The starting design was a nanobody that sat against two helical stretches of its target, an HTH hxlR-type domain-containing protein. All structures and binding effects described here came from computation, and none was measured in an experiment. Residues are numbered sequentially along each chain, without an antibody numbering scheme.

Target: MDDCLPSYTPLEDTGFGYTLSLINGKYKMIIMYWLYGKTVMRFNEMQRCIGNISFRTLSNTLKELERDGLIIRKEYPQIPPKVEYRLSERGQSLIPLLDMMCEWGEQNKPS

Starting nanobody: QVQLVESGGGLVQAGGSLRLSCAASGFTDGIGRMAWFRRAPGKEREFVAAISLSGSVTFYTDSVKGRFTISRDHAKNTVSLQMNSLRPEDTAVYYCAAVDMFKPARYESDYDYWGQGTRVTVSA

The two are predicted to dock like this:
């Protein structure tokens, strides 16, 4: 148990594990990419662009992204209410990582 | 209607510099990868440079590496090509090209949107 056991930081406490905890999931990275591409989006617009995502799943995913400080939700008090979403500065800082994942995928996916 | 409009072409002496710009408009679902291609007199169109959605990943053909720099202004939907140390063999019509977000753009045939081109002439 001595020097032969590496002193591992638990995965969740590593830089890799932390990043994974923020963006892991089926839709988080796709939502962030759309918000980068279009800058500001409303809920129904996101649902249309992503496709095949339920209202509940999109709603819950947006709440998680907001809780983690990756997106900003802004509600305008008008009738009907207008709610807009955009990336935070922290969320924007992750976009280069997503670009690299996309490029790797394009180079490595089957033709 | 999607439009790509190039500007910045002209006549320059060898060793000089030019900056090309391409303004994109009319995309409803965001702009994915953007690229520059060129066609020299009597030759087929060839790839010059490409840039990822955020600008973080760039690609260059070997003959322009170290001399040309592709960049992109996400807020203005523009892509630029800074061309330094120009040579007579860089003489061509330069075309801006783009794809929608999430579309592959591995080959010239993957690019769905093209500008009309801007002429660059490099004199000896």
């Amino acid at each position: 148990m001595d020097d032969c056991l590496p002193s591992y930081t638990p995965l969740e406490d590593t830089g890799f594990g932390y990043t994974l905890s923020l963006i892991n999931g089926k839709y988080k990275m796709i939502i962030m990419y759309w918000l980068y591409g279009k800058t500001v989006m409303r809920f129904n617009e996101m649902q249309r662009c992503i496709g095949n995502i339920s209202f509940r799943t999109l709603s819950n995913t947006l709440k998680e992204l907001e809780r983690d400080g990756l997106i900003i939700r802004k509600e305008y008090p008008q009738i009907p209410p207008k709610v807009e979403y955009r990336l935070s500065e922290r969320g924007q800082s992750l976009i280069p990582l997503l670009d690299m994942m996309c490029e790797w995928g394009e180079q490595n996916k089957p033709s | 209607q999607v439009q790509l409009v190039e500007s910045g072409g002209g006549l320059v002496q060898a060793g000089g510099s030019l900056r090309l710009s391409c303004a994109a408009s009319g995309f409803t679902d965001g702009i994915g990868r953007m690229a520059w291609f060129r066609r020299a007199p009597g030759k087929e169109r060839e790839f010059v440079a490409a840039i990822s959605l955020s600008g973080s990943v760039t690609f260059y053909t070997d003959s322009v590496k170290g001399r040309f720099t592709i960049s992109r202004d996400h807020a203005k939907n523009t892509v630029s090509l800074q061309m330094n140390s120009l040579r007579p063999e860089d003489t061509a019509v330069y075309y801006c090209a783009a794809v929608d977000m999430f579309k592959p753009a591995r080959y010239e045939s993957d690019y769905d949107y093209w500008g009309q081109g801007t002429r660059v002439t490099v004199s000896a």

On one stretch, the target's aromatic Tyr33, Trp34 and Tyr36 formed a surface for binder Leu53 in CDR2, Met101 and Phe102 in CDR3, and framework His74, while CDR1 reached target Lys38. The other stretch was acidic. There, binder Ser52, Ser54 and Ser56 in CDR2 hydrogen-bonded to target Asp99, and binder Arg33 in CDR1 formed a salt bridge with target Glu103. Each variant was built from and compared with the best design so far, called the incumbent.

Swapping binder Thr28 to Trp and Gly55 to Arg gave a variant expected to be a much weaker binder. The Thr28 backbone had hydrogen-bonded to target Lys38, and Gly55 had grazed target Asp99. The added bulk may have crowded either site, but the variant could not be placed reliably on the target.

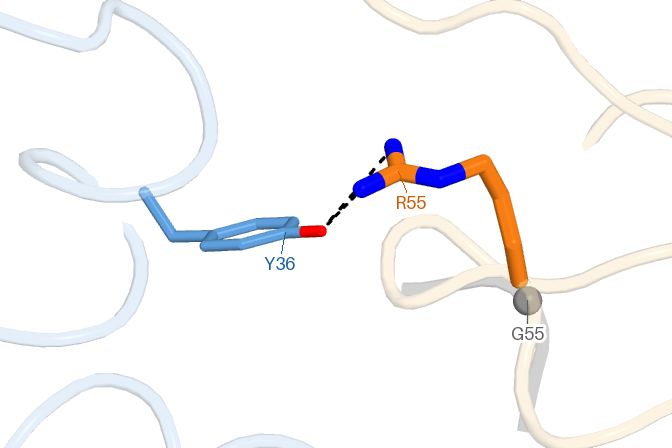
Binder Gly55 to Arg is shown near target Tyr36, with the old residue gray, the new one orange and the target blue. Each close-up shows one of several predicted models, with close polar atoms joined by dashes; only those that persist from model to model count as bonds in the text.

With binder Asp29 to Glu in CDR1 and Pro104 to Ser in CDR3, expected binding was about unchanged. Glu29 still lay against target Trp34 but lacked the aspartate's salt bridge to target Lys38, while Ser104 gained hydrogen bonds to target Glu106 and Lys109. Loss and gain may have cancelled, and neither swap was kept.

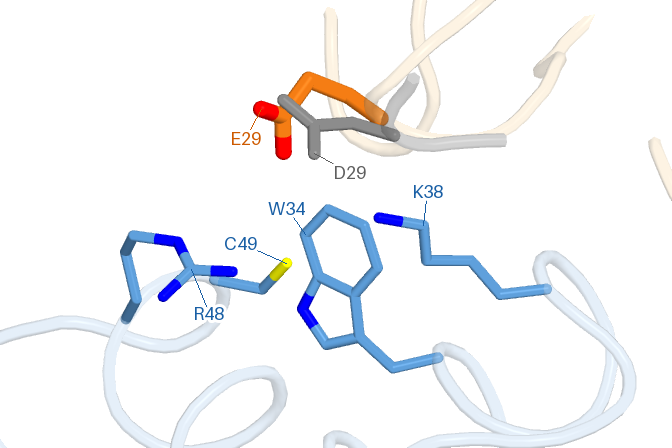
Binder Asp29 to Glu appears among target Trp34, Lys38 and Arg48.

Changing binder Arg33 to Phe and Leu53 to Tyr was expected to make a far weaker binder. Phenylalanine could not replace the salt bridge to target Glu103, and tyrosine may have been too large for leucine's place against target Tyr33 and Tyr36. No dependable structure emerged to test either idea.

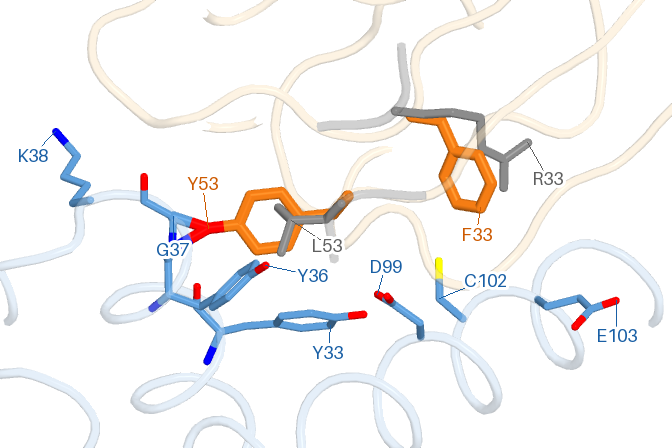
Binder Arg33 to Phe and Leu53 to Tyr are drawn with target Tyr33, Tyr36 and Glu103.

Binder Ser54 to Gly was expected to yield a stronger binder, and it became the incumbent. Serine's side-chain hydrogen bond to target Asp99 and its packing against target Tyr36 disappeared, but the backbone bond to Asp99 remained. The backbones of binder Gly55 and Ser56 now also bonded to that aspartate, and binder Leu53 reached target Gly37. Glycine's conformational freedom probably let the loop turn its amides toward the carboxylate.

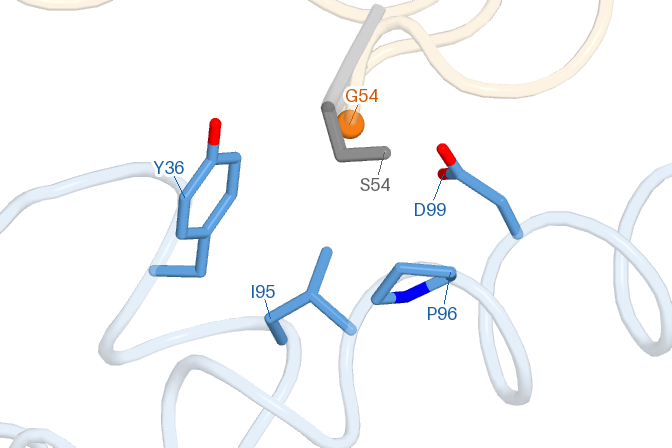
Binder Ser54 to Gly sits beside target Tyr36, Pro96 and Asp99.

A variant carrying binder Arg33 to Gly was expected to be a much weaker binder. The salt bridge to target Glu103 vanished with nothing in its place. Binder Ser52, Leu53 and Arg106 also lost contacts with target Glu103, Gly37 and Lys109, respectively, suggesting that the disturbance spread across the interface.

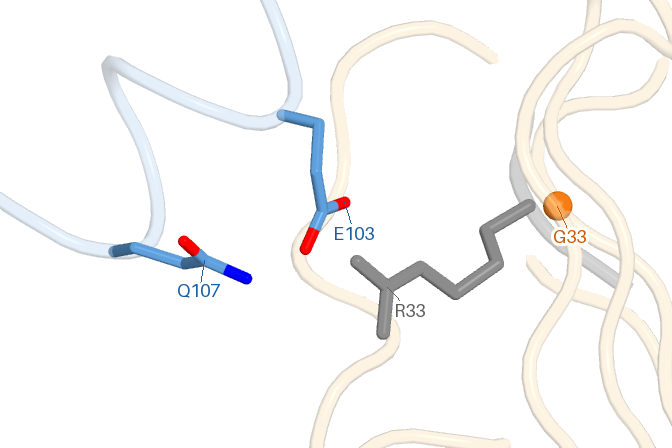
Binder Arg33 to Gly is shown with target Glu103 and Gln107.

Together, binder Ser56 to Arg and Pro104 to Gly were expected to produce a far weaker binder. Arg56 still rested on target Pro96 but gave up serine's backbone and side-chain hydrogen bonds to target Asp99. Position 104 only skimmed the target before and after, so the loss in CDR2 seemed the likelier cause, though it was not isolated.

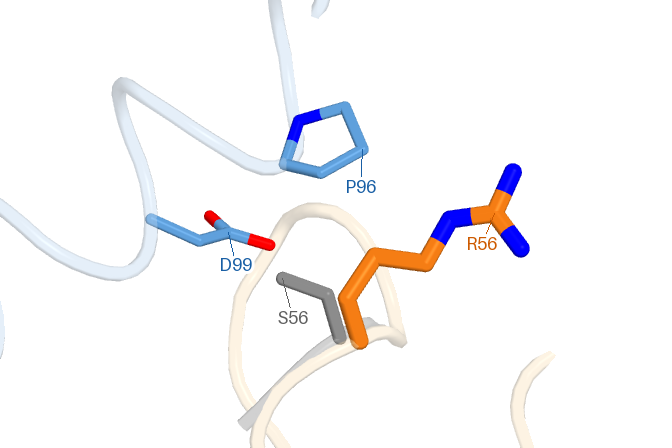
Binder Ser56 to Arg appears beside target Pro96 and Asp99.

Pairing binder Arg33 to Gly with Pro104 to Ser gave a variant expected to be a stronger binder, and both swaps entered the incumbent. The salt bridge was lost again, as were bonds from binder Arg106 to the target backbone. This time, however, Ser104 hydrogen-bonded to target Glu103, and binder Phe102 reached target Ile30. Since Gly33 alone had fared badly in the same background, Ser104 made the difference, plausibly by giving the glutamate a new partner.

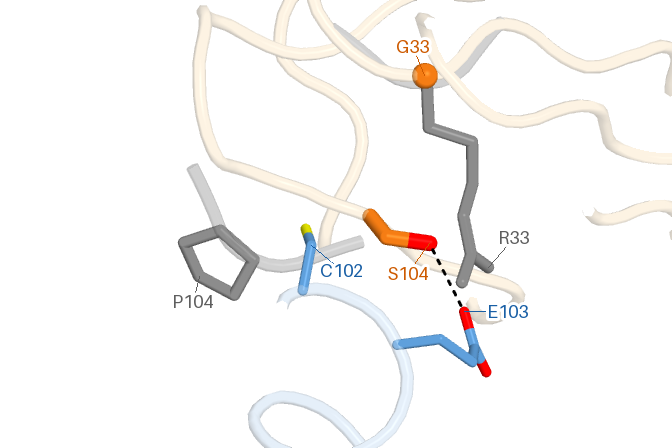
Binder Arg33 to Gly and Pro104 to Ser are shown near target Cys102 and Glu103, with the old binder laid onto the new pose.

Swapping binder Ser52 to His and Phe102 to Ser was expected to leave a much weaker binder. Ser52 had hydrogen-bonded to target Asp99, and Phe102 had packed against target Ile30, Tyr33 and Trp34. The pair may have crowded the polar site while stripping the hydrophobic one, but its bound arrangement was uncertain.

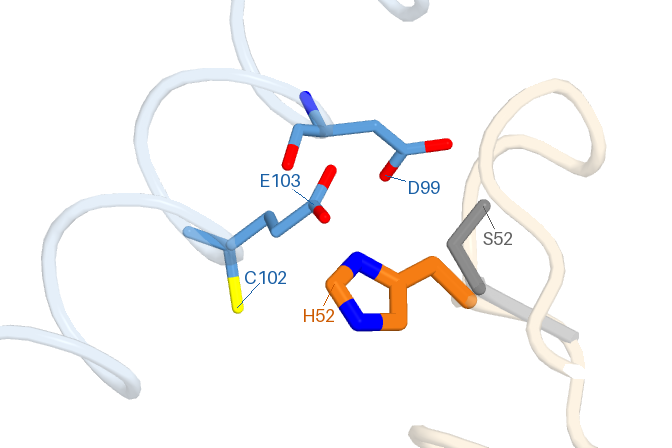
Binder Ser52 to His is drawn with target Asp99, Cys102 and Glu103.

From binder Gly54 to Met and Phe102 to Met, a far weaker binder was expected. No trustworthy placement was found. Methionine may have restricted the turn around target Asp99, or substituted poorly for a flat ring against the target's aromatics.

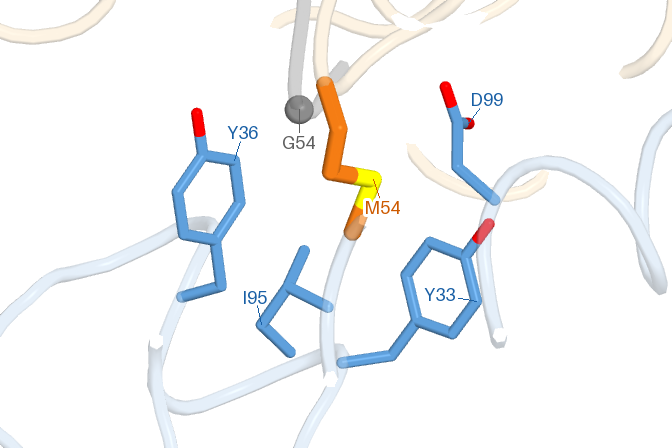
Binder Gly54 to Met appears among target Tyr33, Tyr36, Ile95 and Asp99.

The single swap of binder Leu53 to Gly was expected to make a much weaker binder. Leucine's packing against target Tyr33, Tyr36 and Gly37 gave way to a backbone hydrogen bond with Tyr36, and binder Met101 shifted from target Trp34 to Tyr33. New polar contact apparently could not repay the lost hydrophobic burial.

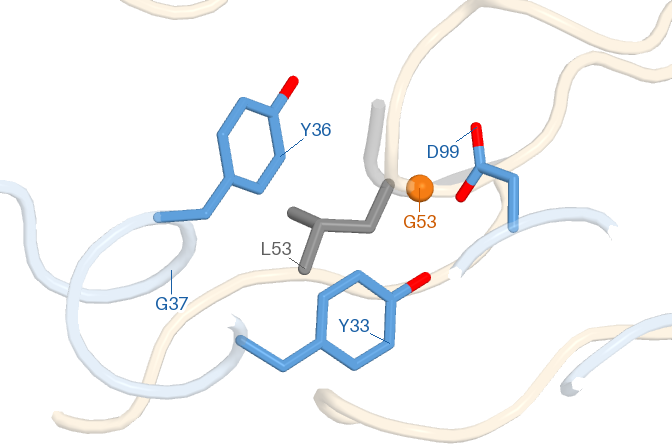
Binder Leu53 to Gly sits beside target Tyr33, Tyr36 and Gly37.

With binder Leu53 to Met and Gly54 to Ser, the design was expected to be a far weaker binder. Met53 kept target Tyr33 and Tyr36 but missed Gly37. Ser54 recovered its original contacts, while the backbones of binder Gly55 and Ser56 let go of target Asp99. This reversal fitted the proposed role of glycine, although methionine may have shared the blame.

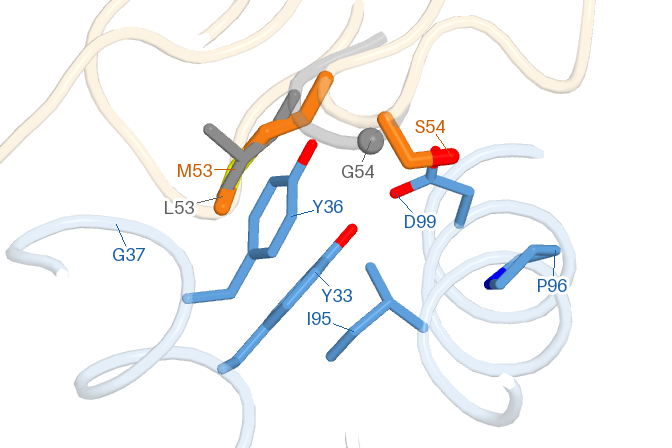
Binder Leu53 to Met and Gly54 to Ser are shown with target Tyr33, Tyr36, Gly37 and Asp99.

In CDR1, binder Asp29 to Glu and Gly32 to Ser were expected to give a much weaker binder. Asp29 had touched target Trp34 and formed salt bridges with target Lys38 and Arg48. The longer glutamate kept only Lys38 and approached target Glu45, which probably repelled it. Binder Thr28 also lost its backbone bond, while position 32 made no lasting contact in either form.

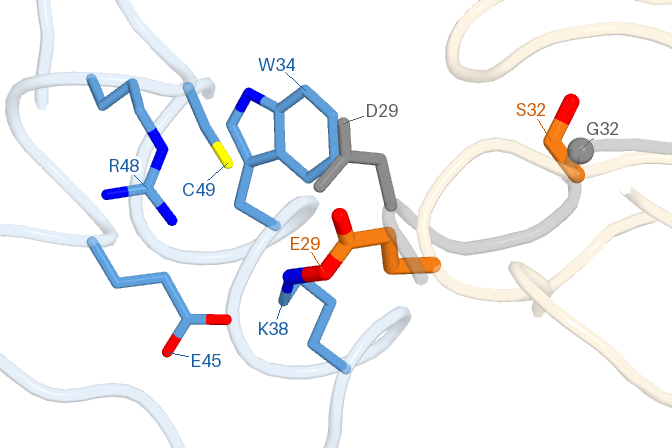
Binder Asp29 to Glu and Gly32 to Ser appear with target Trp34, Lys38, Glu45 and Arg48.

In CDR3, binder Asp100 to Gly and Lys103 to Arg were expected to give a stronger binder, which became the incumbent. The contacts did not explain the gain. Position 100 had no stable target contact before or after, and Arg103 merely brushed target Cys102, as lysine had, along with target Glu106.

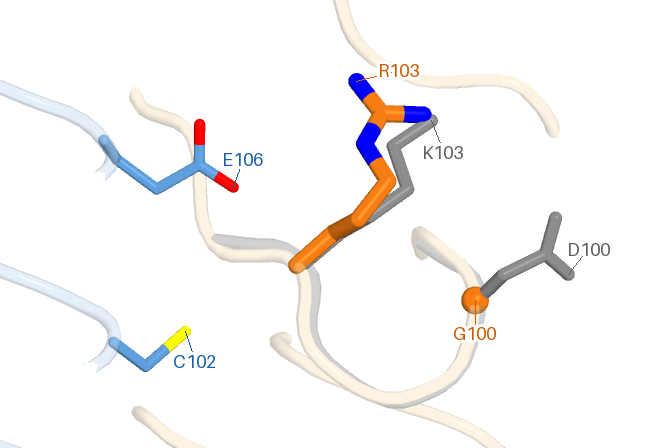
Binder Asp100 to Gly and Lys103 to Arg are drawn with target Cys102 and Glu106.

Changing binder Ser52 to Tyr and Leu53 to Tyr produced what was expected to be a far weaker binder. The original residues had fitted against target Asp99 and the target's tyrosines, respectively. Adjacent large rings may have overfilled that space, though the complex could not be modelled with confidence.

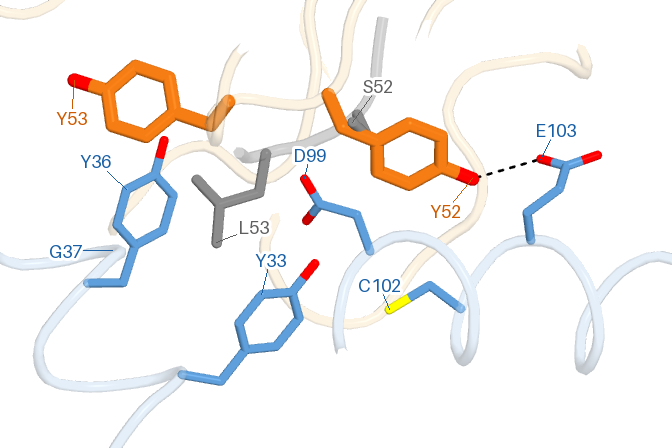
Binder Ser52 to Tyr and Leu53 to Tyr are shown near target Tyr33, Tyr36 and Asp99.

A variant with binder Gly54 to Ile and Ser104 to His was expected to be a much weaker binder. Ile54 added packing against target Tyr36, Ile95, Pro96 and Asp99, and His104 kept a hydrogen bond to target Glu103 while leaning on it and target Cys102. Yet binder Gly55 lost its bond to target Asp99, and binder Ser52 and Leu53 each lost some packing. The loop's overall fit seemed to matter more than the added contact.

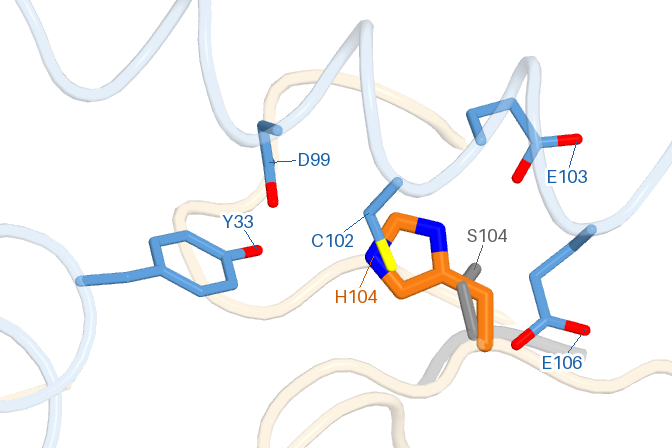
Binder Ser104 to His appears among target Cys102, Glu103 and Glu106.

Binder Phe102 to Tyr, which added only a hydroxyl, was expected to make a far weaker binder. The ring stayed against target Ile30 and Trp34 and gained a hydrogen bond to the latter, but it left target Tyr33, and binder Met101 lost target Gly37. Accommodating the polar group probably displaced the ring within its hydrophobic site.

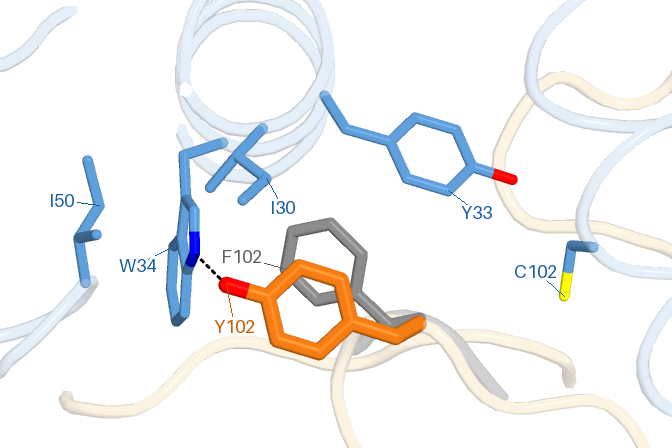
Binder Phe102 to Tyr sits beside target Ile30, Tyr33 and Trp34.

After binder Gly55 to Lys and Met101 to Tyr, a much weaker binder was expected. The Gly55 backbone had bonded to target Asp99, and Met101 had lain against target Trp34 and Gly37. Either larger side chain might have spoiled the fit, but there was no reliable structure to show how.

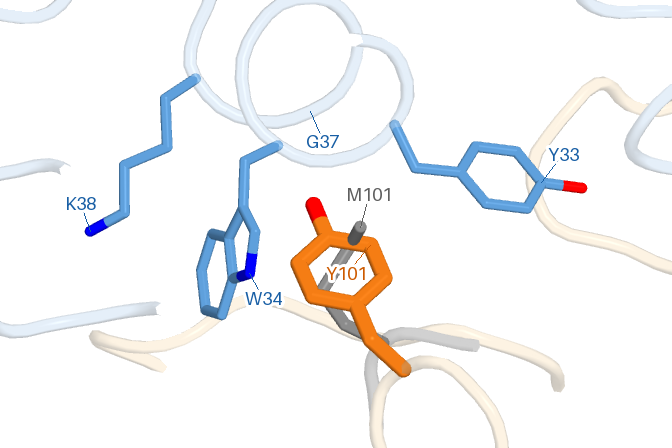
Binder Met101 to Tyr is drawn with target Tyr33, Trp34, Gly37 and Lys38.

Combining binder Gly54 to Ile with Ser56 to Lys was expected to yield a far weaker binder. Both original residues had hydrogen-bonded to target Asp99, and the new arrangement was unresolved. Lysine's charge may look suited to an aspartate, but as with arginine earlier, it probably could not reproduce serine's close geometry.

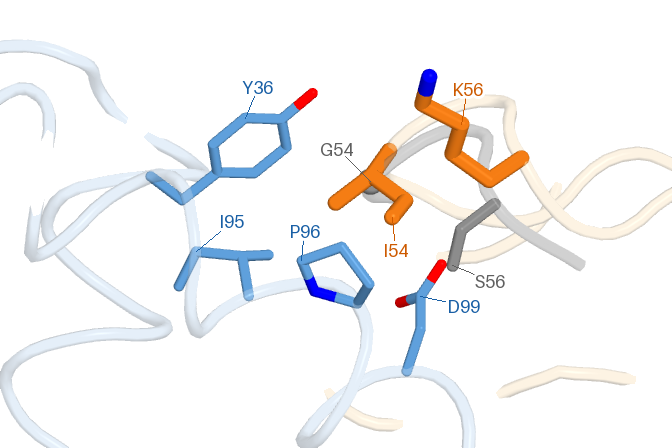
Binder Gly54 to Ile and Ser56 to Lys appear with target Tyr36, Ile95, Pro96 and Asp99.

The best design overall carried Arg33 to Gly, Ser54 to Gly, Asp100 to Gly, Lys103 to Arg and Pro104 to Ser. It was expected to be a much stronger binder than the starting nanobody, and its interface was predicted with confidence.

Final nanobody: QVQLVESGGGLVQAGGSLRLSCAASGFTDGIGGMAWFRRAPGKEREFVAAISLGGSVTFYTDSVKGRFTISRDHAKNTVSLQMNSLRPEDTAVYYCAAVGMFRSARYESDYDYWGQGTRVTVSA

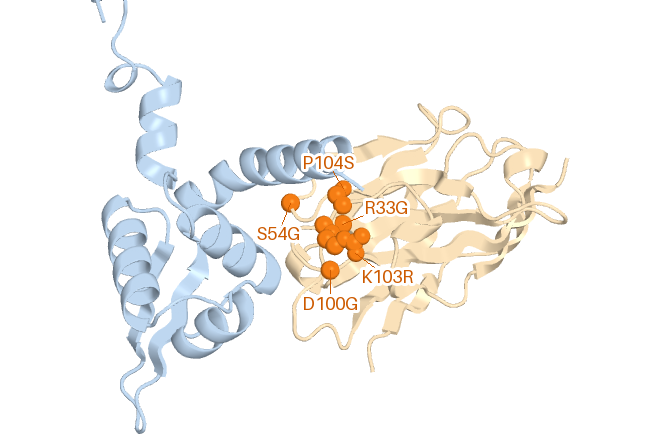
The whole final complex is shown with the target pale blue, the binder pale orange and the side chains that differ from the start as orange spheres.

On the target's acidic stretch, the predictions favored a compact CDR2 wrapped around target Asp99, with serines at binder positions 52 and 56 and glycines at 54 and 55. Target Glu103 appeared to need a polar partner, supplied in the end by binder Ser104 and Arg106. Removing binder Arg33 paid off only alongside Ser104, and binder Gly100 and Arg103 were favored as a pair for unclear reasons.

On the aromatic stretch, the predictions favored closely fitting hydrophobic side chains, most clearly binder Leu53 and Phe102, with Met101 beside them and the short, acidic Asp29 near target Arg48. They argued against removing the side chain at binder position 53 or adding a hydroxyl at 102. They also disfavored bulky or positively charged replacements in the CDR2 turn, although that evidence came only from paired swaps.